User: How does this antibody Fv sit on bacterial small ribosomal subunit protein bS20?

Target: MPNIKSAKKRMQLSRDAQARNRAVRSRIRTAIKQVRTAEDLETAEARHRTAVALLDRAARRRLFHPNKVARAKSQLQTFMNEMRASA

Starting design: VH: EVQLVQSGAEVKKPGSSVKVSCKASGGTSDNYDISWVRQAPGQGLEWMGVIFVLFSVPNYAQKFQGRVTITADESTSTAYMELSSLRSEDTAVYYCARKDYDDDRSQGFDYWGQGTLVTVSS VL: NFMLTQPHSVSESPGKTVTISCTRSSGSMSKYGVQWYQQRPGSAPTTVIYDGSNRASGVPDRFSGSIDSSSNSASLTISGLKTEDEADYYCQSREGSGWIVVFGGGTKLTVL

Predicted complex (target, then binder):
């Protein structure tokens, strides 16, 4: 039977990790939206670099399946290619 | 082939909310947008907003900002559009429309749902 | 934001050619592209032209699209007009980033 103090500490650490992960997911969603709503190429390029960095970090930390990160990065790259062609 | 199947027709009272679903089936891709487009009787098409389903990232037309919420459930391949504070002028057929990103030459809506009639009346 | 202006209606006889115009109020039509949708009564829209001039799968080659940069407009041309072409036609273009979409007001095509 686990120590009551030890079990309580493990539960708190799990809740803290879940909160951090939700913050990272929210940051990534915001970054993706910022790329896709950019009005000019220079802004889009800066926001794209930020979004890719957040996605790569999340993949290394296994917060998302690497395939999901790769597909999102591919979508963002397609968007950037379309922006460059239009500029 | 991808098919978009929408929830059934609804009759609503003014001031209430409606939530319409759009289930994608028959495809293997999860890299797409779902847009919501409505059409009032005898009127043209009106774009309401969009969601990038892979990360559930929405964007809304300015006219509907604050009244519309678009969500997606990746596990069921279903997008939802909820319109609140309904008025009689919200009576329309509501369509979902899908744009895929697996073909970088596609710039339009590749698939359309069958439409959902929402009637707002006393 | 920008507007897309279409004629309210056009008509032409079977076998003839009709052109439906779509004029963009601001921003370049050729840069942002245009899609064309056909909508028959009681049905959902279907894509006929995407990215200015590309026919969607299954669309007959008598449907064609073009963009005229000098007038900032797009055209849908239907040759060899058939009674089955009678429908509403909508042009659609995007704002800057491609995520905000605008439809034209629609054109009713009558085949006499």
């Amino acid at each position: 039977m686990p120590n009551i103090k030890s079990a309580k500490k493990r539960m708190q650490l799990s809740r803290d990790a879940q909160a951090r992960n939700r913050a990272v997911r929210s940051r990534i969603r915001t970054a993706i939206k910022q790329v896709r709503t950019a009005e000019d190429l220079e802004t889009a390029e800066a926001r794209h670099r930020t979004a890719v960095a957040l996605l790569d970090r999340a993949a290394r930390r296994r917060l998302f399946h690497p395939n999901k990160v790769a597909r999102a990065k591919s979508q963002l790259q397609t968007f950037m290619n379309e922006m460059r062609a239009s500029a | 082939e991808v098919q978009l199947v929408q929830s059934g027709a609804e009759v609503k009272k003014p001031g209430s909310s409606v939530k319409v679903s759009c289930k994608a089936s028959g495809g293997t891709s999860d890299n797409y947008d779902i847009s919501w487009v409505r059409q009032a009787p005898g009127q043209g098409l009106e774009w309401m907003g969009v969601i990038f389903v892979l990360f559930s990232v929405p964007n809304y037309a300015q006219k509907f900002q604050g009244r519309v919420t678009i969500t997606a459930d990746e596990s069921t391949s279903t997008a939802y559009m909820e319109l609140s504070s309904l008025r009689s002028e919200d009576t329309a057929v509501y369509y979902c429309a899908r744009k895929d990103y697996d073909d970088d030459r596609s710039q339009g809506f590749d698939y359309w749902g069958q439409g959902t009639l929402v009637t707002v009346s006393s | 934001n920008f507007m897309l202006t279409q004629p309210h209606s056009v008509s032409e006889s079977p076998g003839k050619t009709v052109t439906i115009s779509c004029t963009r109020s601001s921003g370049s039509m050729s840069k942002y592209g245009v899609q064309w949708y056909q909508q028959r009564p009681g049905s959902a829209p279907t894509t006929v032209i995407y990215d200015g001039s590309n026919r969607a799968s299954g669309v007959p080659d008598r449907f064609s699209g073009s963009i005229d940069s000098s007038s900032n407009s797009a055209s849908l041309t239907i040759s060899g007009l058939k009674t089955e072409d009678e429908a509403d036609y909508y042009c659609q273009s995007r704002e800057g980033s491609g995520w905000i979409v605008v439809f034209g007001g629609g054109t009713k095509l009558t085949v006499l």

Advisor: It lies across a mostly helical surface. VH F55 fits among target I28, I32, L55, F64, K68 and A72, while VH D30, D33 and E74 form salt bridges with target R71, R36 and K68, respectively. VH F52 and Y101 meet target Q75, and VL reaches target F79 and S86. Numbering is sequential along each chain. Every structure and effect on binding here comes from a computational model, not from measurement.

User: What does VH F52D do?

Advisor: This variant is predicted to bind far worse. VH F52 rests against target I32 and Q75, a surface that a short, charged aspartate probably cannot cover. The model finds no reliable placement for the variant.

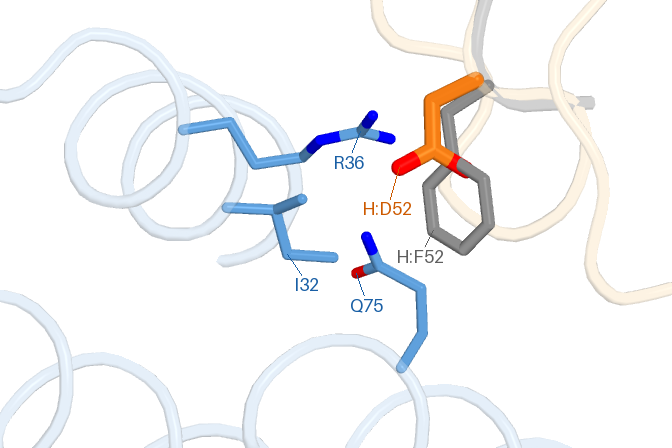
VH F52D laid onto the earlier pose near target I32, R36 and Q75, with the old side chain gray, the new orange and target residues blue. Only one of the repeated predictions is pictured each time, with dashes for its possible hydrogen bonds; the text follows the consensus of the predictions, so the two can differ.

User: And VH Y101H?

Advisor: It is expected to be a much weaker binder. The tyrosine hydrogen-bonds to target R36 and lies against Q75. Histidine may be too short to do both, though its position is uncertain.

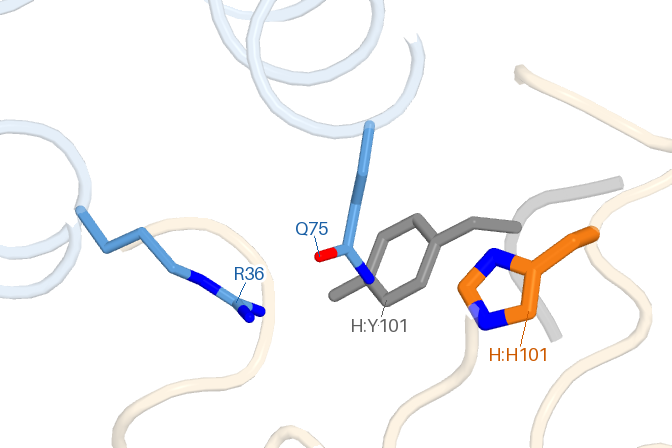
VH Y101H with target R36 and Q75.

User: What about VH S29Y?

Advisor: By the model, it is far less likely to bind. The serine has no consistent target contact and the variant has no dependable pose, so the contacts do not explain this result.

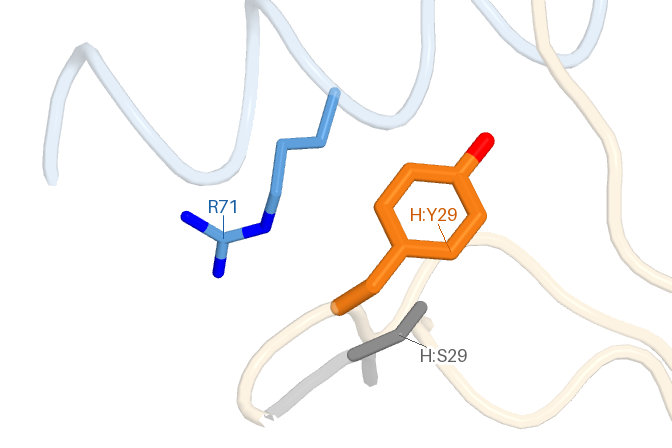
VH S29Y with target R71.

User: How does VH F52R/Y101F with VL K31A fare?

Advisor: It is predicted to bind much worse, with no trustworthy pose. The replacements put a charge where VH F52 meets target I32, remove the hydroxyl that probably bonds to target R36, and shorten a side chain touching target S86. Any of these could contribute.

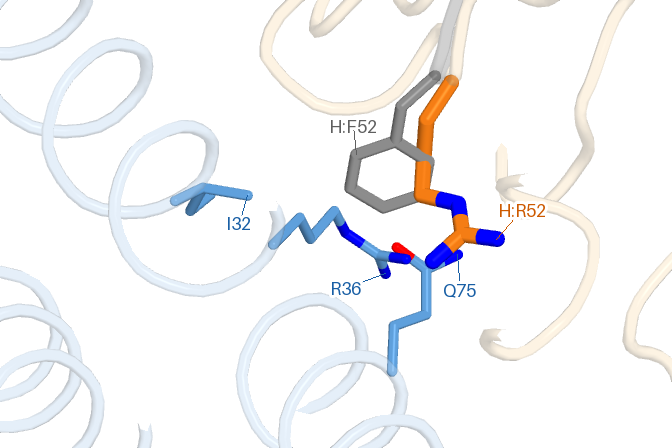
VH F52R with target I32, R36 and Q75.

User: And VH F52Y/Q107G with VL S97N?

Advisor: This variant is expected to be a stronger binder and replaces the start as the incumbent, the best design so far. VH Y52 keeps a ring against target Q75, while VH G107 gives up a hydrogen bond to target E82. VL N97 retains the bond to target R36's backbone and the contact with F79, and leans on R36 instead of T37. No single replacement can be credited.

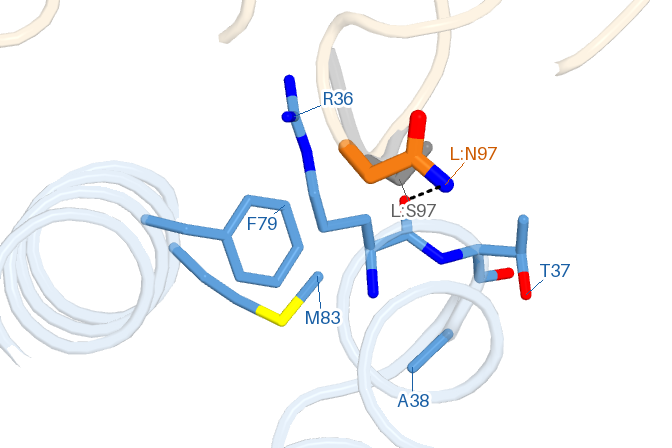
VL S97N with target R36, T37 and F79.

User: What does VH F55W do on that background?

Advisor: It is predicted to bind better and is carried forward. Tryptophan keeps phenylalanine's neighbors, reaches target R25 and hydrogen-bonds to the backbone of target K68. VH W55 and S56 also make backbone hydrogen bonds with target R29, while VH L54 loses its bond to target K68. The larger ring plausibly fills the hydrophobic pocket more fully, and it offers an NH donor that phenylalanine lacks.

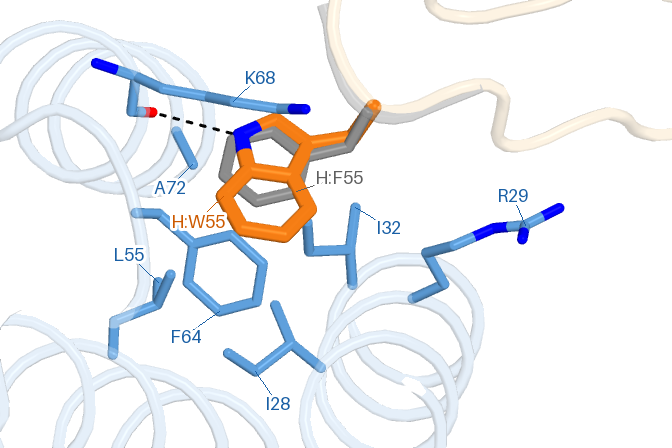
VH F55W with target I28, R29, I32, L55, F64, K68 and A72.

User: How about VH W55F/S56G?

Advisor: It is expected to be a far weaker binder than the incumbent. Phenylalanine stays in the pocket but loses the contact with target R25 and the bonds to R29 and K68. VH G56 only grazes target R29, and its flexibility may loosen the loop.

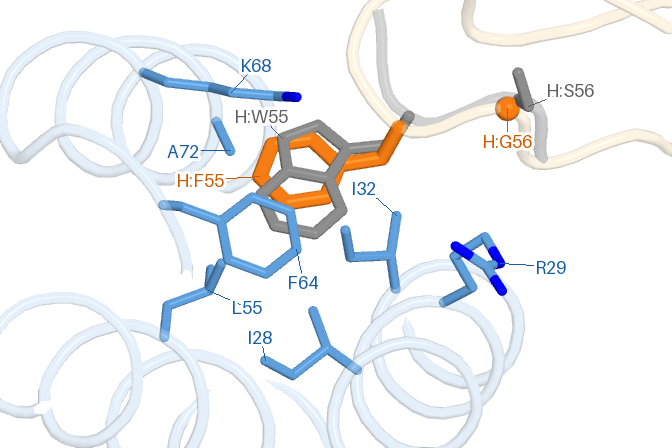
VH W55F/S56G with target R29, I32, F64 and K68.

User: And VH D30Y with VL Y32H?

Advisor: Predicted binding is about unchanged, so the incumbent stays. VH Y30 still lies against target R71 without the salt bridge, and VL H32 loses only a faint touch on target S86. That salt bridge may be dispensable when packing remains.

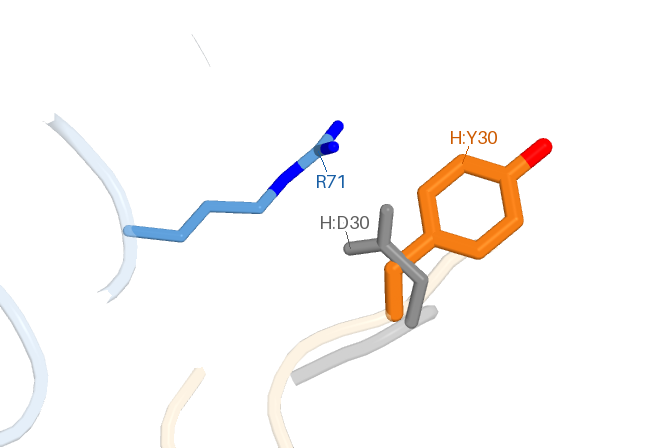
VH D30Y with target R71.

User: What does VH Y52L do alone?

Advisor: It is predicted to bind far worse. In the incumbent, tyrosine touches target I32 and Q75, whereas leucine keeps only Q75. Nearby, VH N31 moves from target R71 to Q75, and VH L54 stops resting on target K68. The ring therefore seems to help position its neighbors.

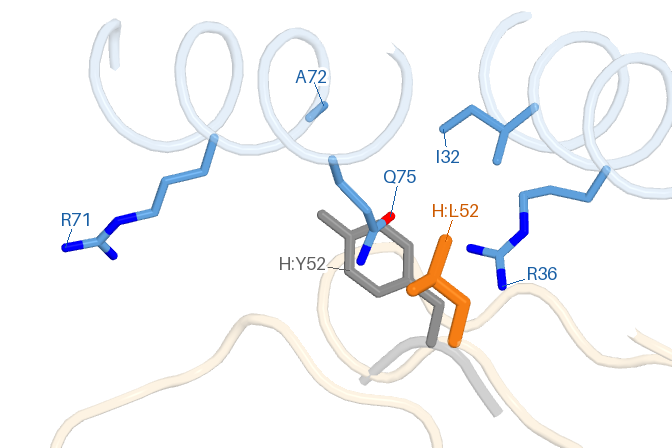
VH Y52L with target I32, R71 and Q75.

User: What about VH W55L/V57W with VL R94Q?

Advisor: The model finds it much less likely to bind and cannot place it reliably. Leucine probably underfills the pocket held by VH W55, and tryptophan may crowd the spot where VH V57 meets target R29, I32 and K33. VL R94 only brushes target S86 in the incumbent.

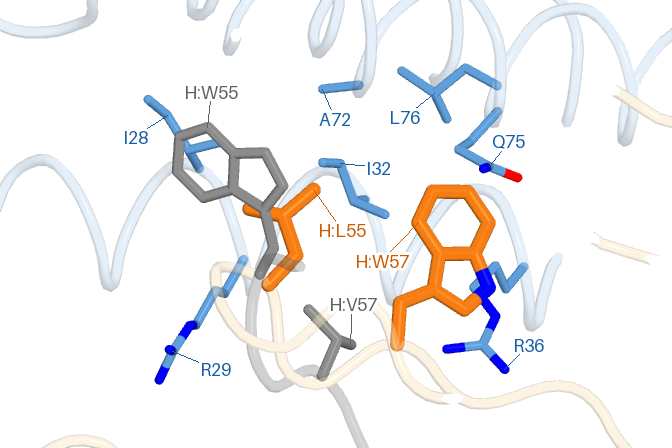
VH W55L/V57W with target I28, R29, I32 and R36.

User: And VH D30F/N31M/W55S?

Advisor: It is expected to be a much weaker binder, and its pose is unresolved. VH D30 and N31 hold target R71 through a salt bridge and a bond to its backbone, which nonpolar side chains cannot reproduce. Serine would also leave the tryptophan's pocket largely empty.

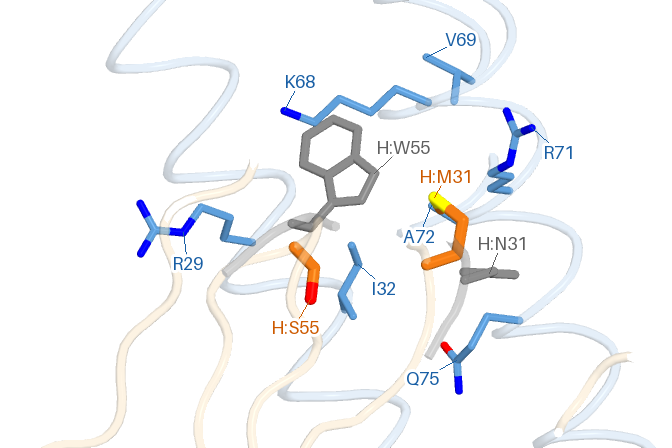
VH N31M/W55S laid onto the earlier pose near target I32, K68 and R71.

User: How does VH Y52V/L54Q/S56D compare?

Advisor: It is predicted to bind far worse. Valine removes the ring beside target I32 and Q75, glutamine replaces a leucine lying along target K68 and R71, and aspartate alters a position bonded to target R29. With no credible pose, the cause remains open.

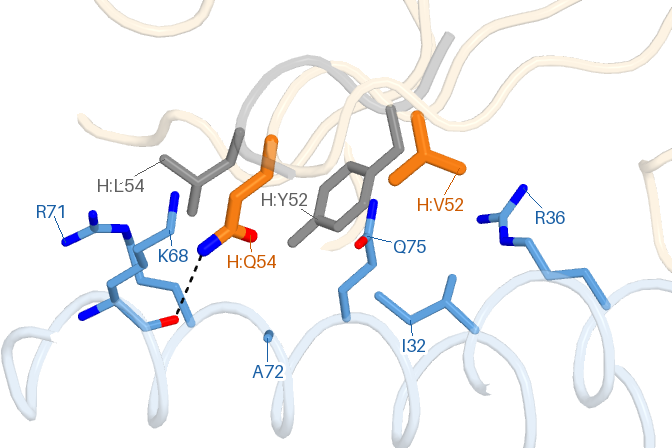
VH Y52V/L54Q with target I32, K68, R71 and Q75.

User: What about VH N31W/L54D?

Advisor: It is far less likely to bind, by the model, which settles on no clear arrangement. Tryptophan may be too bulky where VH N31 bonds to target R71's backbone. Aspartate complements the charge of target K68 and R71, but probably cannot replace leucine's packing against them.

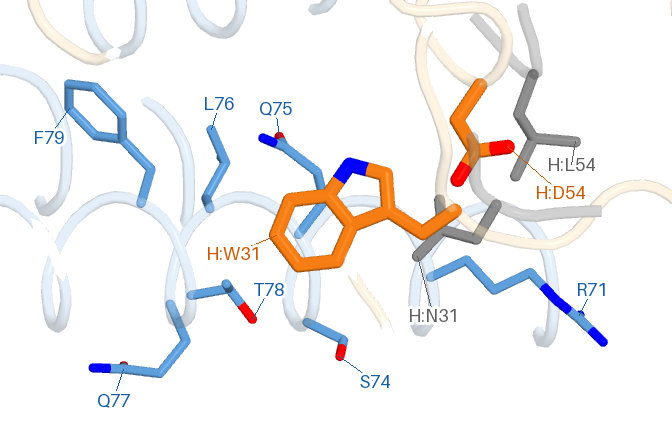
VH N31W/L54D laid onto the earlier pose near target R71, S74 and Q75.

User: And VL N97S/G98P?

Advisor: This variant is predicted to bind better and becomes the incumbent. VL N97 only skims target R36 and F79 by this point, and the restored serine hydrogen-bonds to the R36 backbone. Where glycine has no steady contact, VL P98 nestles against target F79, E82 and M83. Proline may add nonpolar surface and stiffen the loop, though the two replacements are not tested separately.

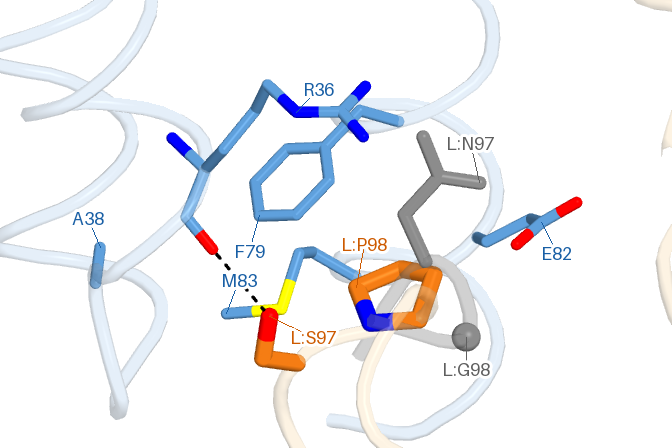
VL N97S/G98P with target R36, F79, E82 and M83, the old binder laid onto the new pose.

User: What does VH Y52L/S106H with VL R94H do?

Advisor: It is expected to be a far weaker binder. The incumbent's VH Y52 now bonds to target R71's backbone and touches A72 and Q75, while leucine merely grazes target R36. VH H106 loses a faint contact with target E82, and VL H94 loses the bond to target S86. The salt bridge from VH D33 to target R36 and the bond from VH W55 to target K68 also disappear, suggesting a wider disturbance.

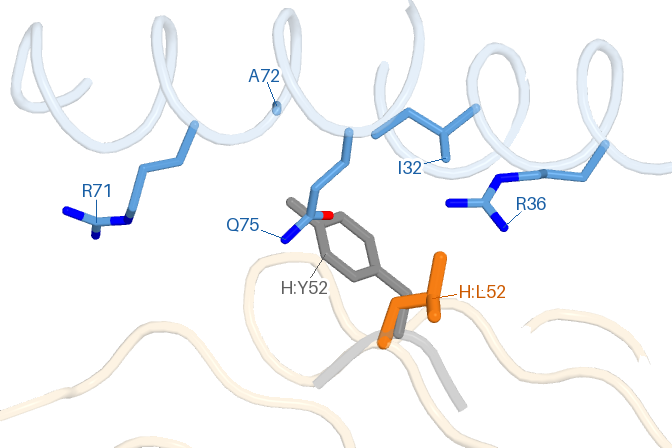
VH Y52L with target R36, R71, A72 and Q75.

User: And VH Y52L/L54V/S56D?

Advisor: It is predicted to bind much worse. The pose shifts, the replaced positions lose their hold on target R29, K68, R71, A72 and Q75, and VH D30 and N31 no longer rest against target R71. This loop probably helps set the orientation of the whole Fv.

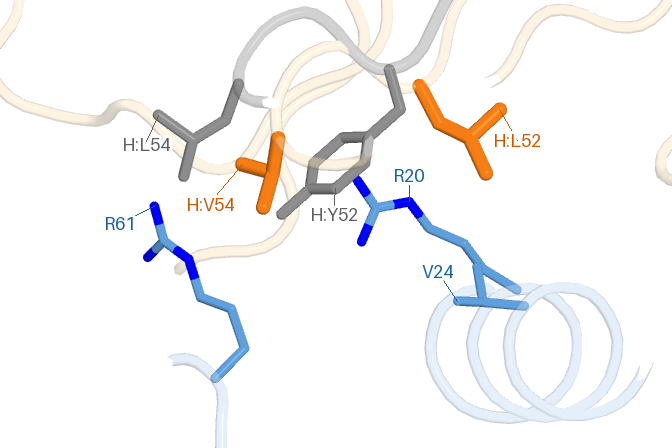
VH Y52L/L54V with target R20, V24 and R61, the old binder laid onto the new pose.

User: Which design ranks best overall?

Advisor: The incumbent, which differs from the start by VH F52Y/F55W/Q107G and VL G98P. It is expected to be a far stronger binder than the start, and its interface is modelled with confidence.

Its sequence: VH: EVQLVQSGAEVKKPGSSVKVSCKASGGTSDNYDISWVRQAPGQGLEWMGVIYVLWSVPNYAQKFQGRVTITADESTSTAYMELSSLRSEDTAVYYCARKDYDDDRSGGFDYWGQGTLVTVSS VL: NFMLTQPHSVSESPGKTVTISCTRSSGSMSKYGVQWYQQRPGSAPTTVIYDGSNRASGVPDRFSGSIDSSSNSASLTISGLKTEDEADYYCQSREGSPWIVVFGGGTKLTVL

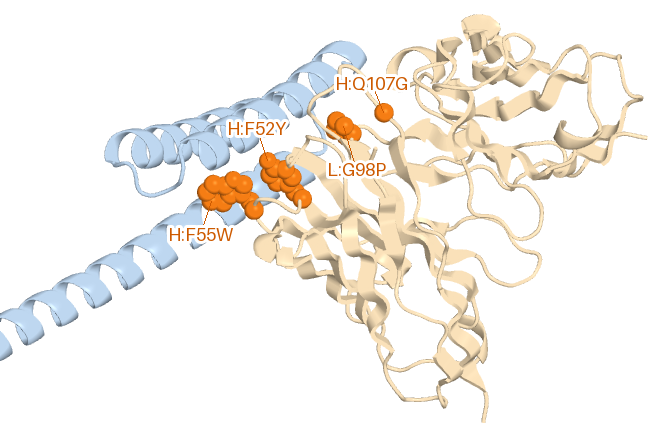
The whole final complex, with the target pale blue, the binder pale orange and side chains that differ from the start as orange spheres.

User: What does this target want from a binder?

Advisor: The predictions favor an interface built around CDR-H2. Tryptophan is preferred at VH 55, where it fills the pocket lined by target I28, I32, L55 and F64 and bonds to the K68 backbone. VH 52 favors an aromatic ring beside target Q75, and VH 101 favors tyrosine over histidine beside target R36. Single replacements support each of these preferences.

Combined replacements give less direct support for VL S97 at target R36, VL P98 against target F79 and M83, and keeping VH N31, L54, S56 and V57.

The predictions argue against aliphatic or charged residues at VH 52, smaller side chains at VH 55 and tyrosine at VH 29. Although the site is rich in arginine and lysine, every variant that adds aspartate to CDR-H2 is predicted to bind far worse, which suggests that matching the target's charge is no substitute for fitting its shape.